Q: The target is a phosphopantetheine-binding protein from Actinomycetes, possibly a single domain of it.

Target sequence: MTNTEAALTQAHTRVVGTLSEMIRRDVGALSADKRIVDDLGLDSTSILELLMKLEDEFGVEFDPDTFEPRHFETIGTLTEYVAGQAEEQD

Starting nanobody: EVQLVESGGGVVQPGGSLRLSCAASGFVFMLYDMYWYRQAAGIERELIASITIDGDAIYVDSVKGRFTISRDNSENTMYLQMNSLRAEDTGLYYCAKNKRPGGFDLRPPREDLYWGQGTLVTVSS

The predicted pose of the binder on its target:
């Protein structure tokens, strides 16, 4: 496993753990391909809450100017964004 | 890049209706409070309606009951339905976006906004 793969796997686990606690769903139902809005039913307020919780989990601050629509499509694309932000701010 | 493109303006008689659209791109639309402003000739832009990320809306008194602001997050579009139009509604109508996500900011300072280019509404007989 490469260092990048290990970092993404760790980020995925932490994102899913945070999301599982927030919306009370089993981590096994939170695969990377799940769509945040269409599959999980998160609204705008919940997504902002999730971002705040992820900031706390990863010890980072997200800059909204770096947000792109793709980052919020699936758990996987959100994980890629969060992992990239954690690496930049490490 | 943030882009806000207004459309739906035109010439209409008093008592008529128009529906304005604001097509948004370059940002995560659903996370931002949005606004309609208008500007009559020789006057500063004025806020006329606000809509939060949850779809809650407020209006200034002069349009309340006649205008309806709405948003469709799946289409990245905000709307303004304008009914019972009056001559004093004539002006340029601007879509505006809060620079910061969330906040439920119904009356933002102008420096906190990104602006569209405007669409002209003319109400005349």

Every structure and effect on binding described here comes from computation rather than experiment.

The first step makes F27L+L31K+Y32D+I53V in the binder. L31 sits against target S44, I47, L48, F67 and F72, and binder I53 against S44, while F27 and Y32 only graze the target. What happens?

A: Predicted binding is greatly reduced, and no reliable pose emerges. A charged lysine probably suits that mostly hydrophobic patch poorly, though the other mutations may contribute.

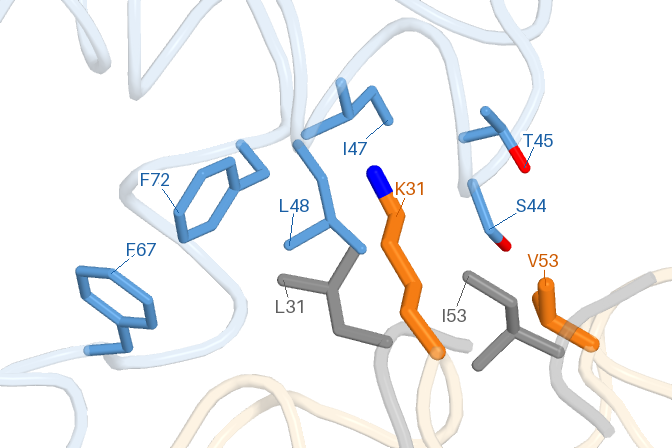
L31K and I53V are overlaid on the earlier pose near target S44, I47 and F72, with old side chains gray, new ones orange and target residues blue. Only one of the repeated predictions is pictured each time, with dashes for its possible hydrogen bonds; the discussion ignores those that don't recur across predictions.

Q: What about F27L+L31N+P101W? Besides the two CDR1 positions, it changes P101 in CDR3, which rests on target P64.

A: It ranks far lower, with no dependable placement. Polar asparagine may be a poor substitute for leucine, or tryptophan may be too bulky.

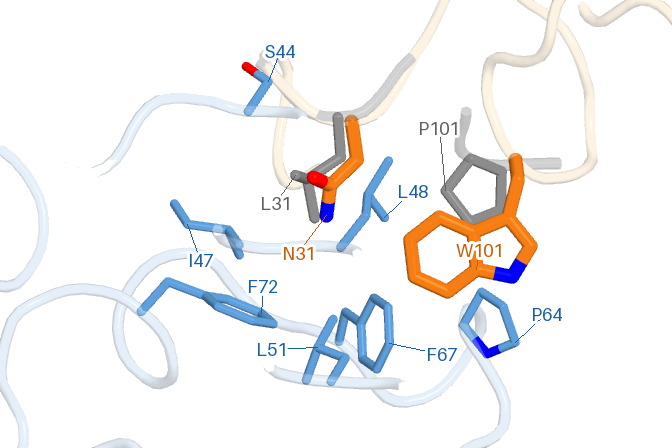
P101W and L31N are overlaid on the earlier pose near target L48, P64 and F67.

Q: M30V+P101A alters that proline and CDR1's M30, which contacts target V37, S44 and I47 and makes a backbone hydrogen bond to S44. How does it fare?

A: It is computed to be strongly unfavorable, and the pose is uncertain. Both side chains shrink, and valine may lack the reach of methionine.

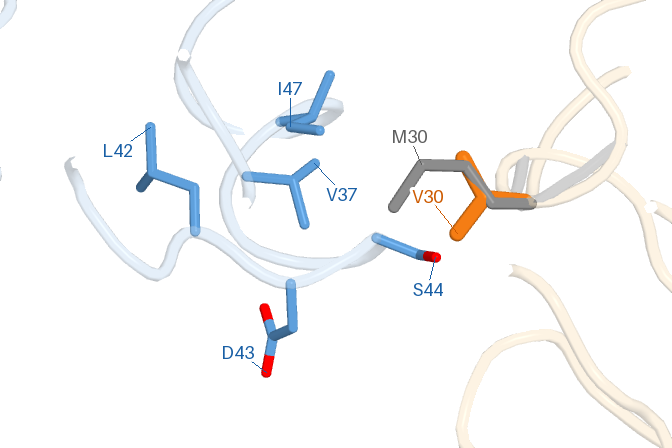
M30V is overlaid on the earlier pose beside target V37, S44 and I47.

Q: And D54E+I58A+R100L+G103L? D54 in CDR2 hydrogen-bonds to target T45, while the others have no stable contact.

A: Predicted binding is essentially unchanged, so the start remains the working design. Glutamate keeps a carboxylate and the bond to target T45, and the other new residues make no lasting contact.

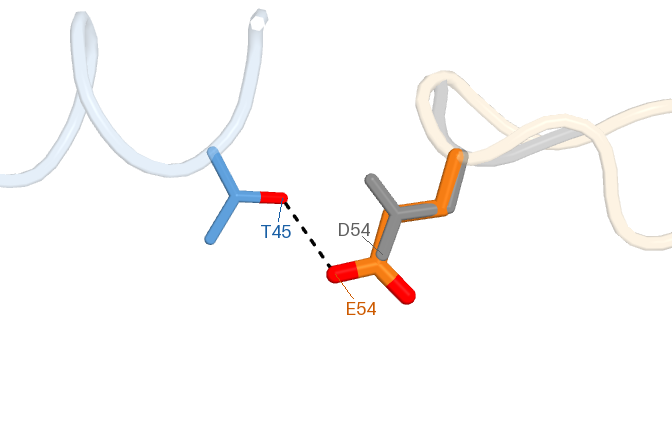
D54E is shown beside target T45.

Q: F27W+L31T+D54S+G102L revisits three positions and adds CDR3's G102, which brushes target L48. What is the result?

A: The variant is much less likely to bind, by the model, and has no convincing pose. Small, polar threonine plausibly cannot cover the leucine's patch, but its effect is not isolated.

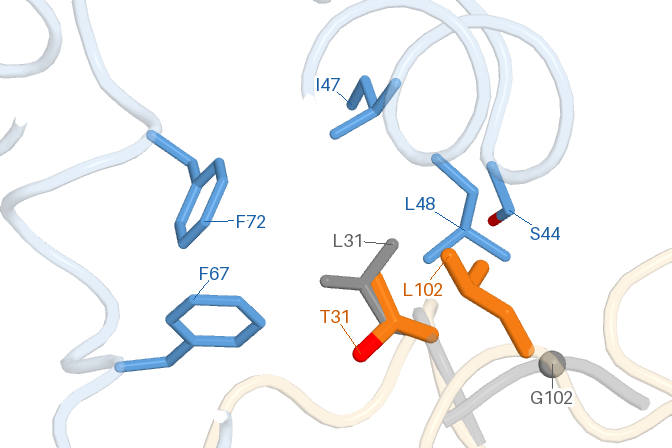
L31T and G102L are overlaid on the earlier pose near target I47, L48 and F67.

Q: What of V28I+I53T+G102V? V28 in CDR1 lies against target F67, E68, P69 and F72.

A: The predicted effect is strongly negative, with no trustworthy pose. Additions at binder positions 28 and 102 might crowd the interface, and threonine offers target S44 less nonpolar surface.

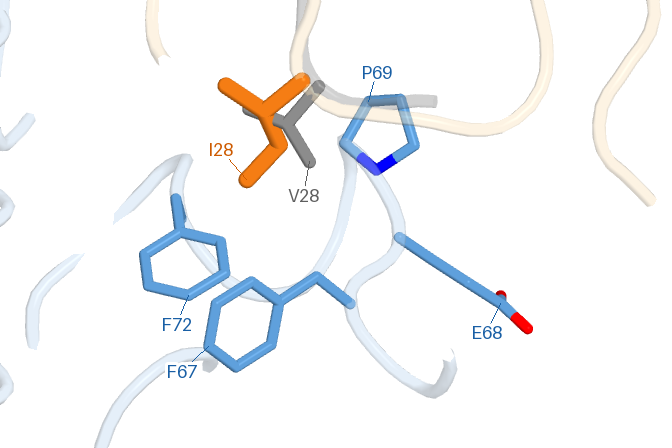
V28I is shown with target F67, E68, P69 and F72.

Q: F27M+V28F changes the same valine and its neighbor, which skims target P69. How does that compare?

A: It ranks lower. Binder F28 contacts target I47, P69 and F72 but gives up F67 and E68, while binder M27 only grazes F67 and P69. The ring may fit less well than compact valine.

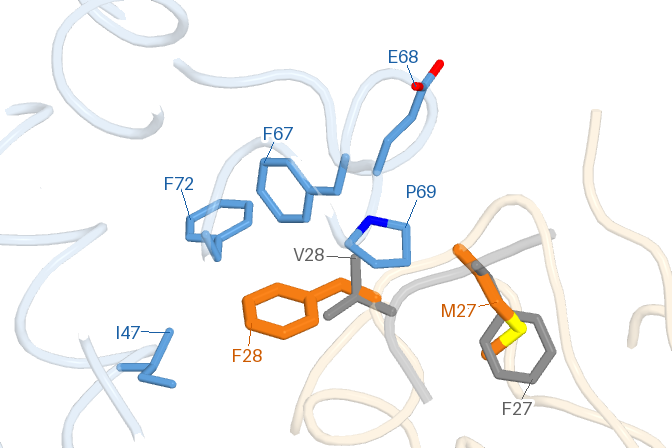
V28F and F27M are shown with target I47, F67, P69 and F72.

Q: V28N+L31V+Y32V replaces both binder residues resting on target F72, plus Y32, which lightly touches target P64 and F67. What follows?

A: Predicted binding is sharply reduced, and the binder cannot be placed reliably. A polar amide and a shorter side chain at 31 would likely leave the target's aromatic rings less well covered.

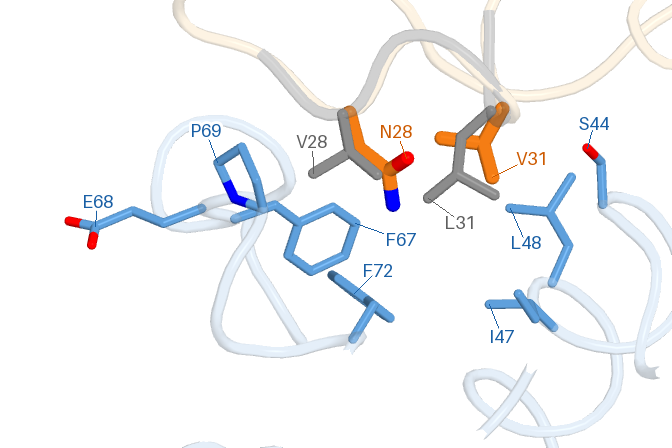
L31V and V28N are overlaid on the earlier pose near target F67, P69 and F72.

Q: A57T+G103Q involves CDR2 and CDR3 positions without steady target contacts. Does it matter?

A: Predicted binding is about unchanged, and neither mutation is kept. The new residues do not engage the target either, which probably explains the tolerance.

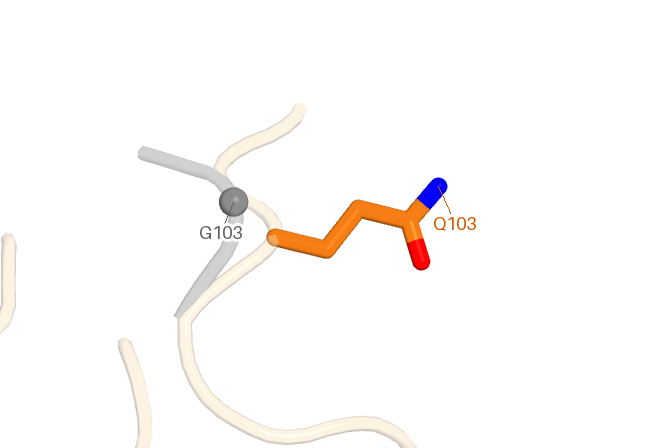
G103Q is shown with no target residue close enough to draw.

Q: How about L31G+Y32R+I53L+D54G, at positions facing the hydrophobic patch and target S44 and T45?

A: It is computed to be highly unfavorable, without a clear pose. The glycines remove a packing side chain and a hydrogen-bonding one, and may also loosen the loops.

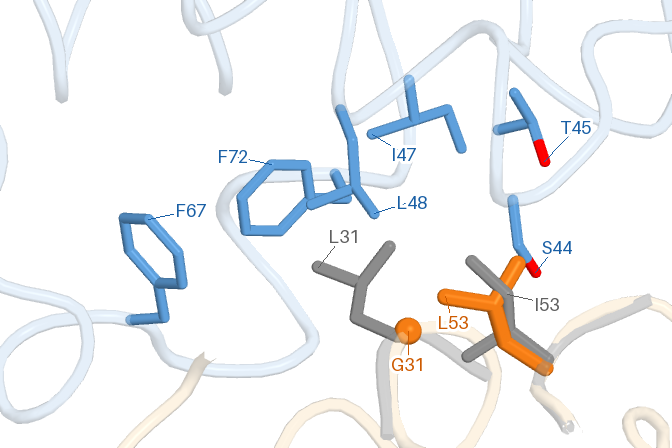
L31G and I53L are overlaid on the earlier pose near target S44, T45 and L48.

Q: L31H+G102H changes two residues that meet target L48, the glycine only faintly. What does the model give?

A: The variant ranks far lower, and its placement is unresolved. Histidine's polar ring seems a poor match for this nonpolar surface, though either position could be responsible.

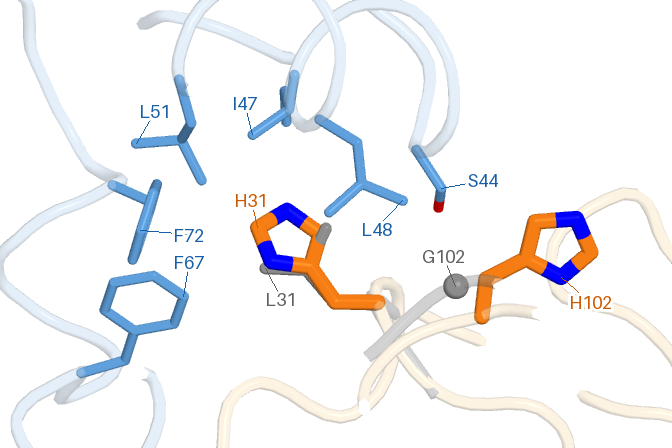
L31H and G102H are overlaid on the earlier pose near target L48, L51 and F67.

Q: And D54E+P101L, where the aspartate bonds to target T45 and the proline contacts target P64?

A: Predicted binding is improved, and this becomes the working design. Binder E54 keeps the T45 bond, and L101 reaches target L48 and F67 as well as P64. Wider hydrophobic packing is the likely reason, since D54E earlier appeared in a neutral step, but neither mutation is tested alone.

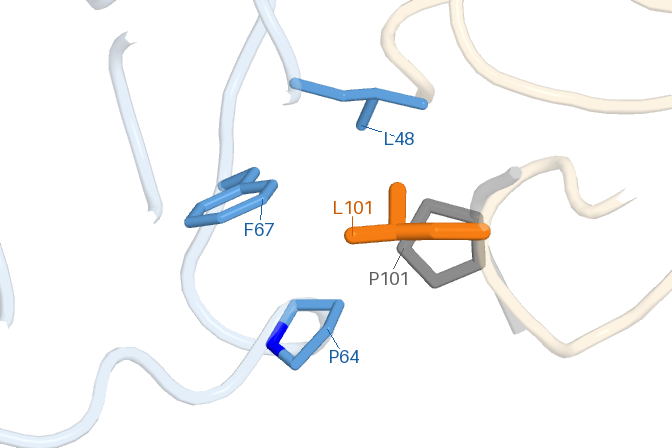
P101L is shown with target L48, P64 and F67.

Q: D33M+E54D+R110L reverts the partner of target T45 and changes CDR1 and CDR3 residues lacking stable contacts. How does it do?

A: The predicted effect is strongly negative, and no reliable pose remains. The contacts do not explain this, since aspartate made the same bond in the starting design.

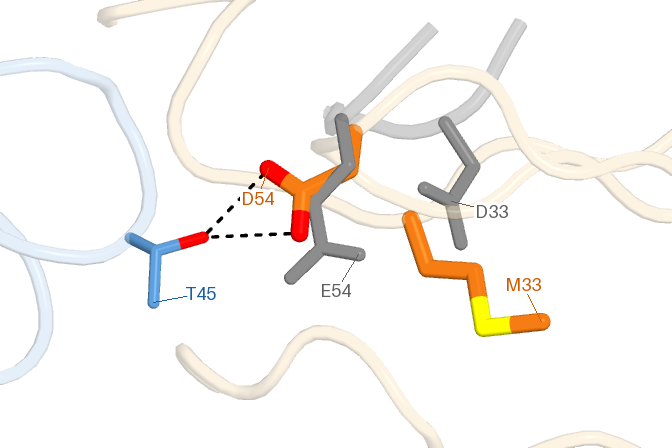
E54D and D33M are shown with target T45.

Q: What about V28T+L101G+R110E? The valine lies on target F67, E68, P69 and F72, and the leucine on L48, P64 and F67.

A: By the model, it is much less likely to bind, with no settled pose. Losing the leucine side chain and putting a hydroxyl beside aromatic rings could both cost hydrophobic packing.

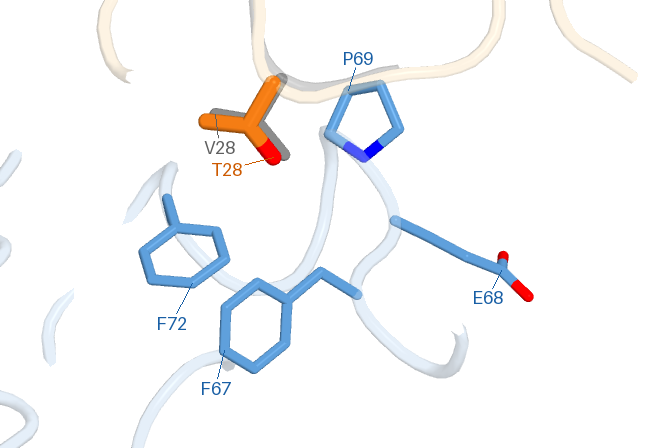
V28T is overlaid on the earlier pose near target F67, E68, P69 and F72.

Q: In the working design, L31 touches target S44, I47, L48 and F72, and binder I53 touches S44. What does L31W+I53T do?

A: Predicted binding is greatly reduced, leaving the pose uncertain. Tryptophan is hydrophobic but may be too large here. I53T also appeared in an earlier unfavorable step, so it may share the blame.

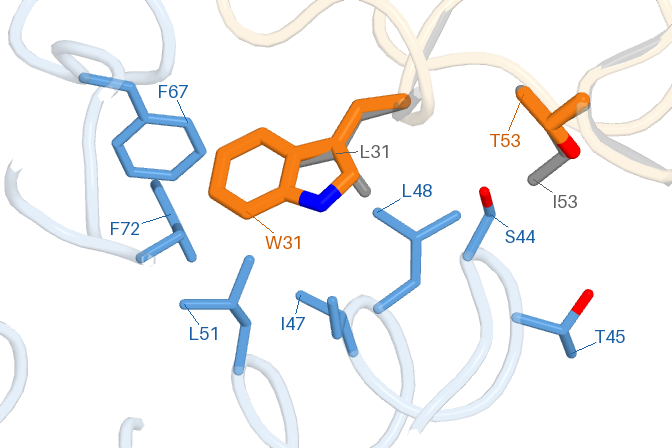
L31W and I53T are overlaid on the earlier pose near target S44, I47, L48 and F72.

Q: T52D+G55D+R107Y changes CDR2 and CDR3 residues with no consistent target contact. What is the outcome?

A: It is computed to be favorable and is carried forward. The new residues make no steady contact, and binder V28 loses its packing against target E68, so contacts do not explain the gain.

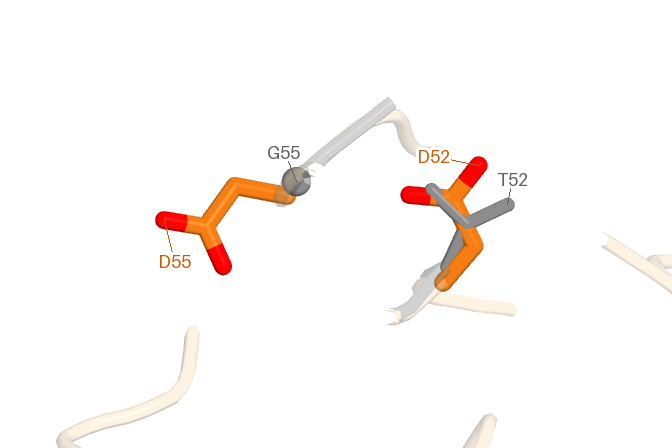
T52D and G55D are shown with no target residue near enough to draw.

Q: And R100V+F104G+D105N+R110P, all in CDR3? Only F104 touches the target, faintly, at T45.

A: It ranks higher and becomes the working design. None of the new residues holds a target contact. A change in loop shape is conceivable, but the contacts offer no explanation.

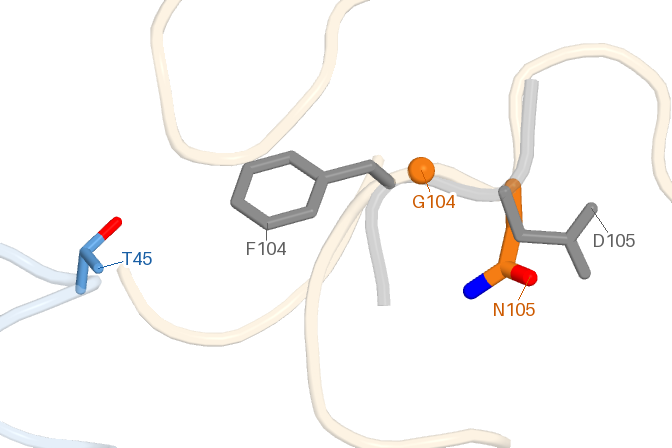
F104G and D105N are shown with target T45.

Q: Which design is best overall?

A: This latest one, which ranks far higher than the start and has a confidently predicted interface. It carries T52D+D54E+G55D+R100V+P101L+F104G+D105N+R107Y+R110P.

Final sequence: EVQLVESGGGVVQPGGSLRLSCAASGFVFMLYDMYWYRQAAGIERELIASIDIEDDAIYVDSVKGRFTISRDNSENTMYLQMNSLRAEDTGLYYCAKNKVLGGGNLYPPPEDLYWGQGTLVTVSS

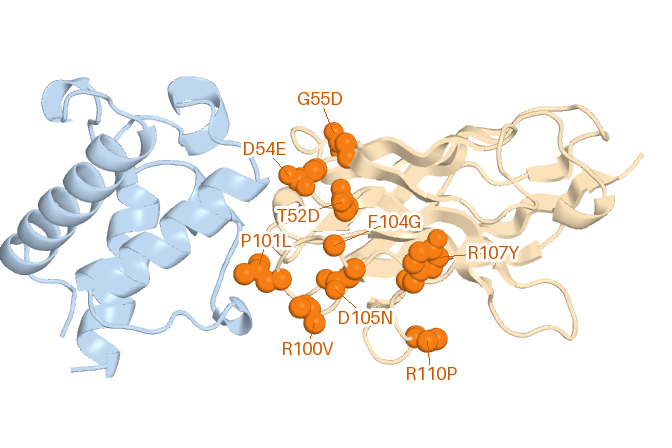
The final complex shows the target in pale blue and the binder in pale orange, with side chains that differ from the start as orange spheres.

Q: What does this target want from a binder?

A: The predictions favor moderately sized, nonaromatic hydrophobic side chains over its nonpolar patch. In the binder's CDR1, compact V28 rests on target F72, and L31 covers target S44, I47, L48 and F72. The binder's long, flexible M30 spans target V37, D43, S44 and I47, with a backbone hydrogen bond to S44. CDR3's L101 extends the packing across target L48, P64 and F67. In CDR2, I53 sits on target S44, and a carboxylate at 54 hydrogen-bonds to target T45.

The predictions argue against making binder positions 28 and 31 polar or bulkier, or shrinking 30, 31 or 101. Every variant replacing L31 ranks far lower, although each carries other mutations too. Changes outside the contacts can move predicted binding either way, so the favored approach is to vary the surrounding loop positions while preserving V28, M30, L31 and L101.